# Reading an antibody interface on an HMA domain

Let's begin with the surface our antibody covers. It spans helices, strands and loops, and its chemistry is mixed, with charged side chains of both signs alongside alanine, leucine and proline. It belongs to an HMA domain-containing protein from Acetobacteraceae.

Here is the target: MSETLVLPLTGLKCDGCVRSLTRALEASPAIETATVTLDPPQAHIIFTGPALSREDCALLIQKAGFGTV

And here is our starting binder, an antibody Fv: VH: EVQLVQSGAEVKKPGASVKVSCKASGYTFTDYAMHWVRQAPGQGLEWIGGIAPLFDYAYYRRKFQGRVTMTADTSTSTVYMELSSLRSEDTAVYYCARVDVDEVRRVKRLAYWGQGTLVTVSS VL: DVQVTQSPSSLSASVGDRVTITCRSSQSLYDPNLFFTLSWYLHKPGKAPQLLIYDTSTRASGVPDRFSGSGSGTDFTLTISSLQPEDFATYYCLQRVNAVWTFGQGTKVEIK

Modelled complex:
Amino acid sequence: MSETLVLPLTGLKCDGCVRSLTRALEASPAIETATVTLDPPQAHIIFTGPALSREDCALLIQKAGFGTV
Amino acid sequence: EVQLVQSGAEVKKPGASVKVSCKASGYTFTDYAMHWVRQAPGQGLEWIGGIAPLFDYAYYRRKFQGRVTMTADTSTSTVYMELSSLRSEDTAVYYCARVDVDEVRRVKRLAYWGQGTLVTVSS
Amino acid sequence: DVQVTQSPSSLSASVGDRVTITCRSSQSLYDPNLFFTLSWYLHKPGKAPQLLIYDTSTRASGVPDRFSGSGSGTDFTLTISSLQPEDFATYYCLQRVNAVWTFGQGTKVEIK
């Protein structure tokens, strides 16, 4: 079964931000899909193989211009 | 409009390395993966690997692991592919291609391609 | 690794013919959380490949109605309903599984 991670987000305010963060996360070959929502503000990540750590995912999100809780 | 412009043709000797560039414009560079595909004379298309530019994170087909390195320069919106220990069978046209994702169906495809770069490896 | 085999390797046909190209994957994919996509590309000498069909059956923007795709499991088909002179090219299927992208070996379509 695929590994998953859910990360609460901060700084996410609009549908354009949702699309941009989704694209940036899904550009990683480690990530199969990222479902980013505004309400609740979070990313639900499905990995192609072993999950990245919570810390590594938070770093990716920070590089994309957003925060995590 | 999306454009991918590749560096010019290269002629190399066996054992050397080649570095091909792909400059992107017309979109947010860090939002999309960039992949590399080649075609040797008389052969089909062959996927080499891809890179996530924001994270400078690359993934390669196993047969190229150890000989290929992909990097991204976000300041110039350019991806590079370097292939080392060249052999005559590495003679090919090398293409960069952007990975697009359909937001509704969430499927990935190679929608935009560079013009190709001929790399010739000869003794 | 997933192996992807196209059939036929080449064919000759007349303008107006119906042409069918098949693509077979060595693995049927079962995990509902992993997206496995099949797409079709056209490649002419001296030009970059061009996307025709993605997600098995969805035509890319600007692709004529005569191109259609179908299939499921391990078996997929590209159909050209009425071959035109500009359809001379080599056609490739592309399958993505677990971050690995695998092209079929190609089908060269020659116009008689």

Residues are numbered sequentially along each chain, without an antibody numbering scheme. Every structure and every effect on binding is computed, and none has been tested at the bench. Each mutant is built on the best design so far and compared with it.

## 1. Heavy-chain R106H

First comes heavy-chain R106H, predicted to bind more tightly than the starting design. In CDR-H3, the arginine forms a salt bridge with target E26 and rests against target T33. Histidine keeps the T33 contact, and both hydrogen-bonds to E26 and packs against it. Elsewhere, heavy-chain V101 gains contact with target E26, while heavy-chain D31 loses its packing against target R23.

A compact polar ring may fit this glutamate more snugly than a long charged chain does. We carry R106H forward.

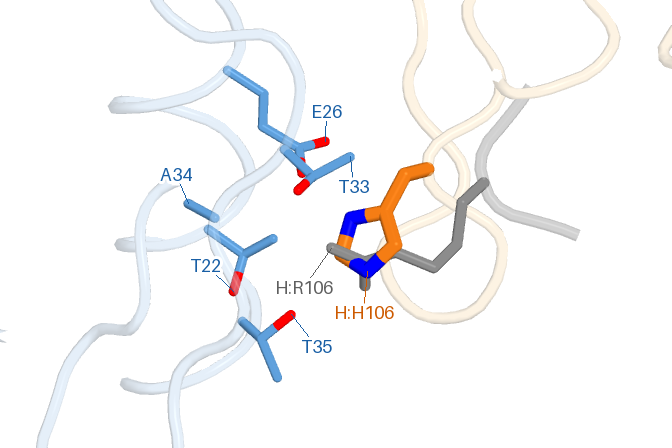
Heavy-chain R106H near target E26 and T33, with the old side chain gray, the new one orange and target residues blue. Dashes in these pictures mark polar contacts in a single prediction; the description keeps to bonds found in a majority of the models.

## 2. Heavy-chain E103R

With heavy-chain E103R, predicted binding drops sharply. This CDR-H3 glutamate lies against target R19 and T22 and makes a salt bridge with target R23. Arginine still touches R19, but puts a positive charge close to both target arginines. We have probably traded attraction for repulsion, so the glutamate stays.

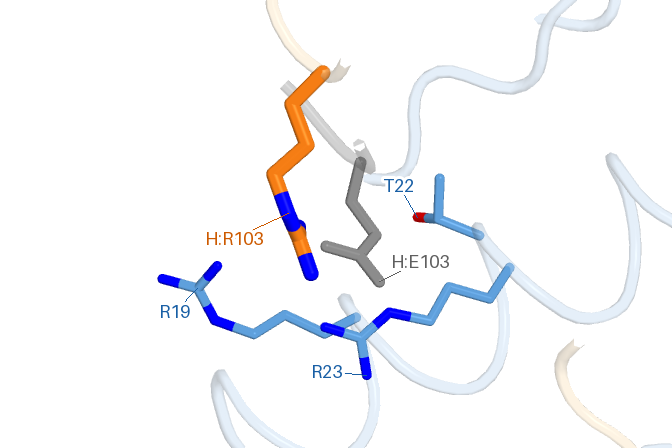
Heavy-chain E103R beside target R19, T22 and R23.

## 3. Heavy-chain F55V

The binder bearing heavy-chain F55V is expected to engage the target less tightly than the best design so far. From CDR-H2, phenylalanine spans target A24, S28 and L60, whereas valine reaches only L60. Both side chains are hydrophobic, so the likely difference is how much surface each can cover. We keep the ring.

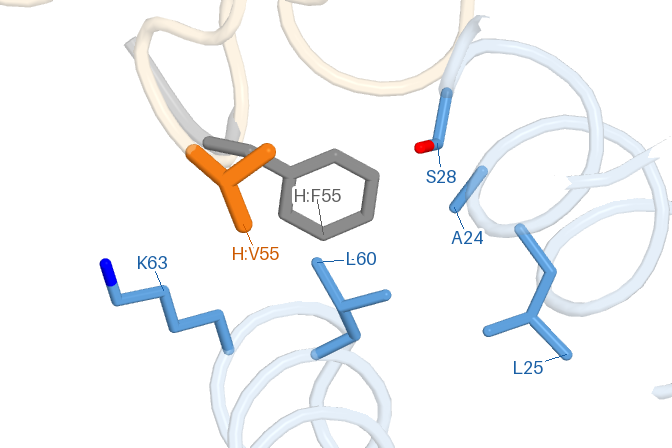
Heavy-chain F55V with target A24, L25, S28, L60 and K63.

## 4. Heavy-chain A52S + light-chain R96Y

Next is heavy-chain A52S + light-chain R96Y, and the prediction is much looser binding. Heavy-chain A52, in CDR-H2, sits against target A27, and light-chain R96, in CDR-L3, forms a salt bridge with target E32.

The mutant cannot be placed reliably on the target, so we have no new contacts to read. A hydroxyl at a nonpolar contact could be costly, and so could losing a charge pair, but we cannot separate the two. Neither mutation is kept.

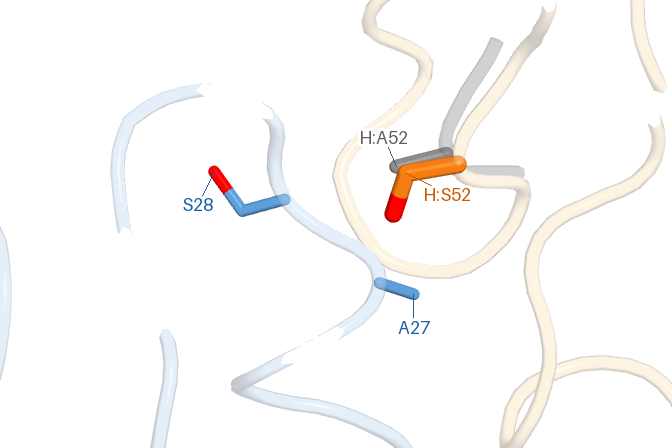
Heavy-chain A52S next to target A27 and S28.

## 5. Heavy-chain L54Q

Given heavy-chain L54Q, computed binding falls steeply. This CDR-H2 leucine nestles against target K63 and A64. With glutamine, the arrangement of the complex becomes uncertain. Remember that lysine has a long hydrocarbon stem beneath its charge. Together with alanine, it offers a greasy surface that plausibly suits leucine better than a polar amide. Leucine stays.

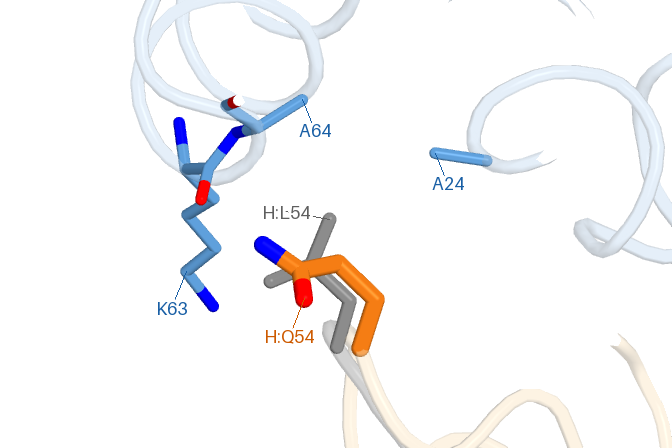
Heavy-chain L54Q with target A24, K63 and A64.

## 6. Heavy-chain K108N

The antibody carrying heavy-chain K108N is predicted to hold the target far less tightly. The lysine, in CDR-H3, hydrogen-bonds to the backbone of target E26 and I31 and also leans on E26. We have no trustworthy structure for the mutant. Asparagine can donate hydrogen bonds too, but it is neutral and may be too short to reach those backbone carbonyls. We retain lysine.

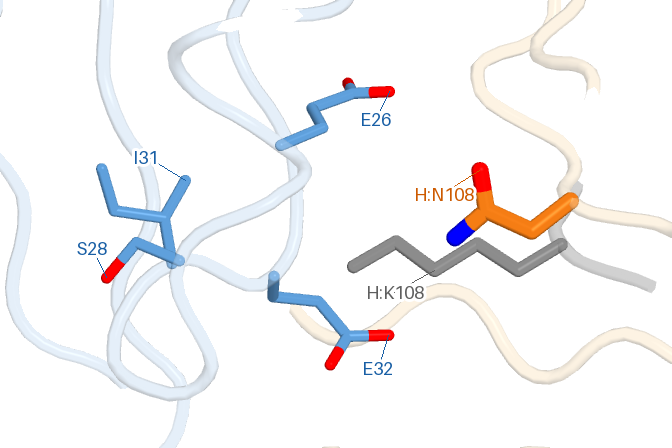
Heavy-chain K108N near target E26, S28, I31 and E32.

## 7. Heavy-chain H106P

Now take heavy-chain H106P, modeled as looser than the best design so far. Proline keeps the contact with target T33 but gives up both the hydrogen bond and the packing with target E26. Heavy-chain V101 loses that glutamate as well.

There is new packing, between heavy-chain D31 and target R23 and between heavy-chain A52 and target S28, but it apparently falls short of compensating. Proline has no hydrogen-bond donor to offer a carboxylate. Histidine stays.

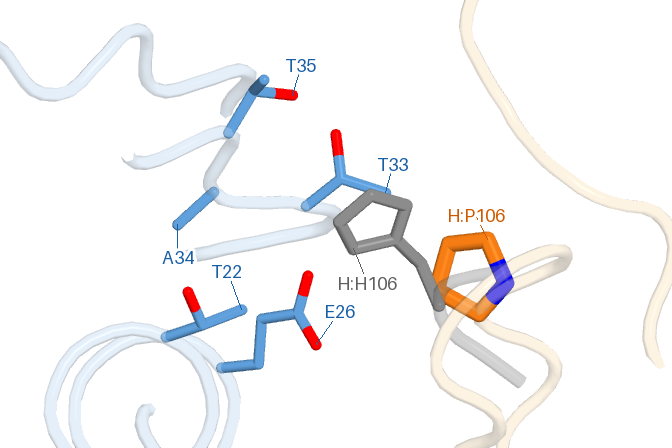
Heavy-chain H106P with target E26, T33 and their neighbors.

## 8. Heavy-chain Y32T

Predicted binding, given heavy-chain Y32T, drops. The CDR-H1 tyrosine lies against target R23 and hydrogen-bonds to it, while threonine merely grazes target A27. The interface also shifts: light-chain F35 gains packing with target E32 and I46, while heavy-chain A52 and F55 lose target A27 and A24, respectively.

Threonine has a hydroxyl too, but it seems to take the reach and broad face of tyrosine to engage the arginine. We keep tyrosine.

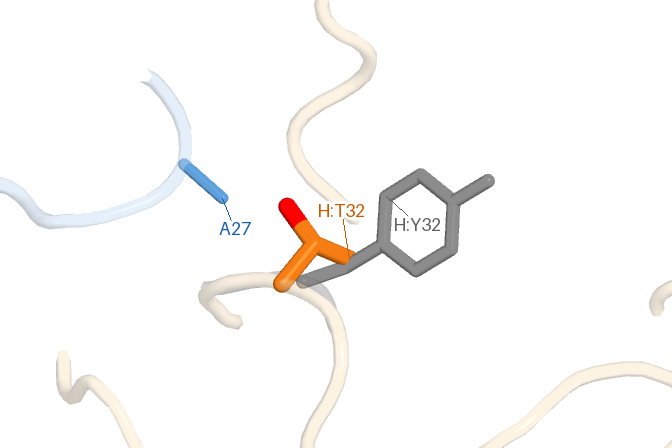
Heavy-chain Y32T near target A27, with the old binder laid onto the new pose.

## 9. Heavy-chain H106T

The binder bearing heavy-chain H106T is expected to engage the target much more weakly. We remove the ring that contacts target E26 and T33, and no dependable binding geometry emerges. Threonine can hydrogen-bond, but its hydroxyl sits close to the backbone and may not reach the glutamate. Polarity alone appears insufficient, and we stay with histidine.

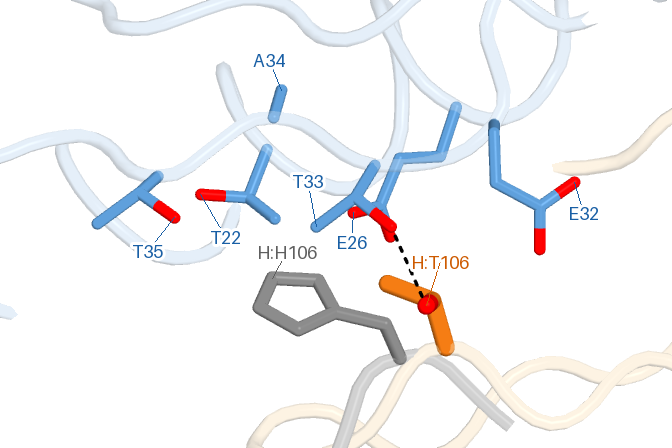
Heavy-chain H106T amid target residues including E26, E32 and T33.

## 10. Heavy-chain H106I

Consider heavy-chain H106I, which is computed to be far looser than the best design so far. Isoleucine offers bulk but cannot reproduce histidine's hydrogen bond to target E26, and its own contacts are too uncertain to describe.

Like threonine, it branches next to the backbone, which might sit badly in this loop. The contacts do not explain why both fare worse than proline. Histidine remains.

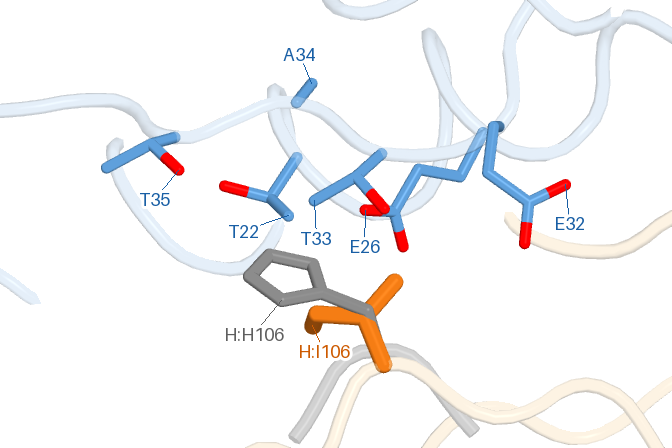
Heavy-chain H106I with target T22, E26, T33 and nearby residues.

## 11. Heavy-chain D31E

With heavy-chain D31E, predicted binding rises substantially. In the best design so far, this CDR-H1 aspartate already hydrogen-bonds to target S20 and forms a salt bridge with target R23. Glutamate preserves both interactions and adds packing against both residues.

The charge is unchanged, so the benefit probably comes from one extra methylene letting the side chain settle against the helix. We carry D31E forward alongside R106H.

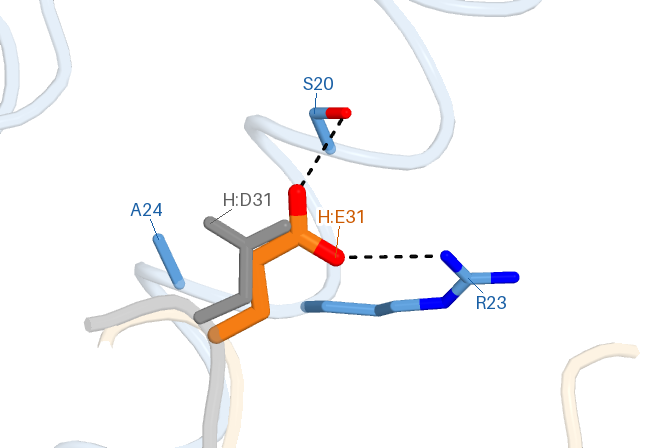
Heavy-chain D31E beside target S20, R23 and A24.

## 12. Heavy-chain E31R

The antibody carrying heavy-chain E31R is predicted to grip the target far less tightly. The hydrogen bond, salt bridge and packing at this position all disappear, and a positive charge now sits near target R23. Heavy-chain E103 picks up a contact with target T22, apparently small compensation. As at heavy-chain position 103, charge reversal probably introduces repulsion. Glutamate stays.

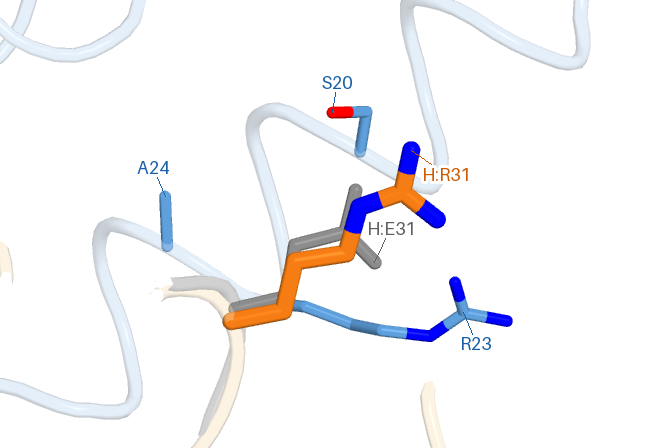
Heavy-chain E31R with target S20, R23 and A24.

## 13. Heavy-chain unchanged, light-chain D31L

Turn to light-chain D31L, whose predicted binding is about the same as that of the best design so far. This CDR-L1 aspartate only brushes target M1 and S2, and leucine makes no lasting contact. Elsewhere, light-chain N98 gains packing with target T48, and heavy-chain K108 loses its hydrogen bond to the backbone of target E26.

A position on the rim seems to have little at stake. We leave the aspartate in place.

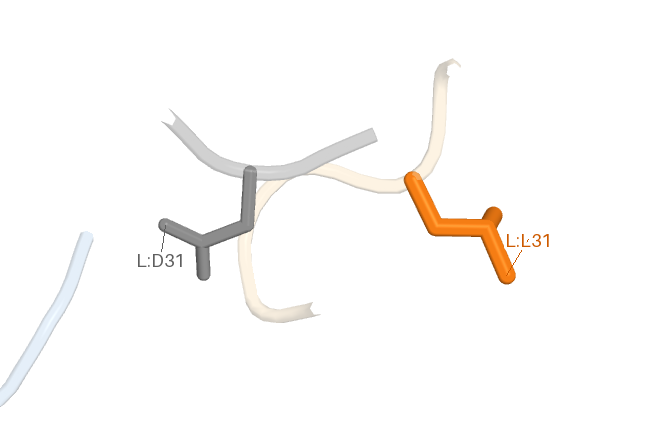
Light-chain D31L, with the old binder laid onto the new pose and no target residue close enough to draw.

## 14. Heavy-chain L54E + heavy-chain K108H

Given heavy-chain L54E + heavy-chain K108H, computed binding drops a long way. We replace the leucine touching target K63 and A64, along with the lysine bonded to the backbone of target E26 and I31. The resulting complex has no well-defined orientation.

You might imagine glutamate pairing with target K63, but it also brings charge to a nonpolar contact, while histidine lacks lysine's reach. Either mutation, or both, could be responsible, and we keep neither.

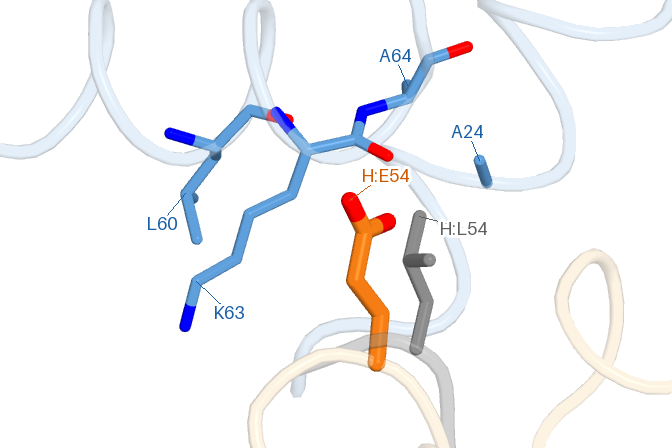
Heavy-chain L54E near target A24, L60, K63 and A64, with the mutant laid onto the earlier design's pose.

## 15. Heavy-chain V99Q + light-chain L34N

The binder bearing heavy-chain V99Q + light-chain L34N is expected to engage the target more tightly than the best design so far. In CDR-H3, the valine has no consistent target contact, whereas glutamine hydrogen-bonds to the backbone of target E26. In CDR-L1, the leucine skims target S2, E32 and T48, and asparagine has no regular partner. Heavy-chain K108 also gains a hydrogen bond to the backbone of target E32, and light-chain A99 meets target P29.

The added backbone bonds are a plausible explanation, but neither mutation is tested alone, so the credit belongs to the pair. We keep both.

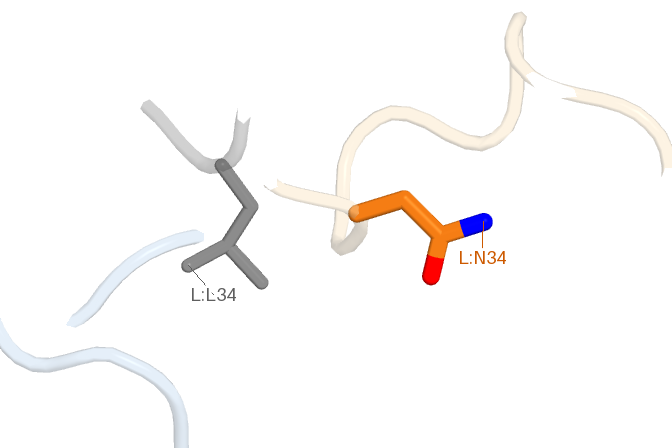
Light-chain L34N, with the old binder overlaid on the new pose and no target residue within drawing range.

## What this target wants from a binder

Our overall best design carries heavy-chain D31E + V99Q + R106H and light-chain L34N. Its predicted binding is far better than that of the starting design, and its interface is modeled with confidence.

Here is its sequence: VH: EVQLVQSGAEVKKPGASVKVSCKASGYTFTEYAMHWVRQAPGQGLEWIGGIAPLFDYAYYRRKFQGRVTMTADTSTSTVYMELSSLRSEDTAVYYCARQDVDEVRHVKRLAYWGQGTLVTVSS VL: DVQVTQSPSSLSASVGDRVTITCRSSQSLYDPNNFFTLSWYLHKPGKAPQLLIYDTSTRASGVPDRFSGSGSGTDFTLTISSLQPEDFATYYCLQRVNAVWTFGQGTKVEIK

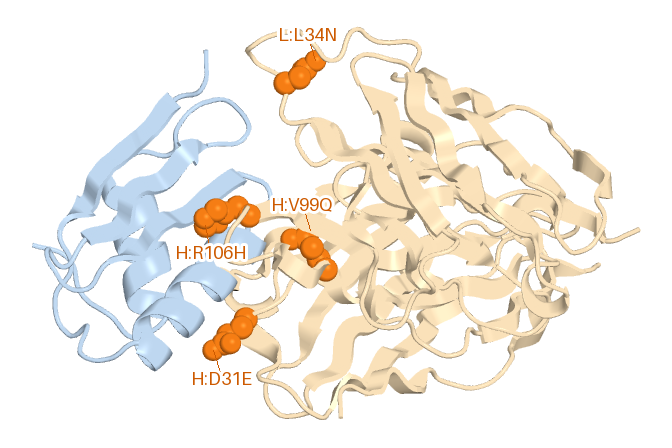
The whole final complex, with the target pale blue, the binder pale orange and side chains that differ from the start as orange spheres.

So what do the predictions favor? Around target R19, S20 and R23, they favor glutamates at heavy-chain 31 and 103 and a tyrosine at heavy-chain 32. Around target E26, they favor hydrogen-bond donors with suitable reach: histidine at heavy-chain 106 for the side chain, and lysine at heavy-chain 108 for the backbone. Glutamine at heavy-chain 99 joins that network, though our evidence for it comes paired with light-chain N34.

Across target A24, L60, K63 and A64, they favor substantial hydrophobic side chains, namely heavy-chain L54 and F55. Heavy-chain A52 against target A27 and light-chain R96 against target E32 look worth preserving, although we change them only together.

The predictions argue against positive charge facing the target's arginines, smaller replacements for the aromatic rings, polar groups at the hydrophobic contacts, and substitutions that give up the hydrogen bonds around target E26.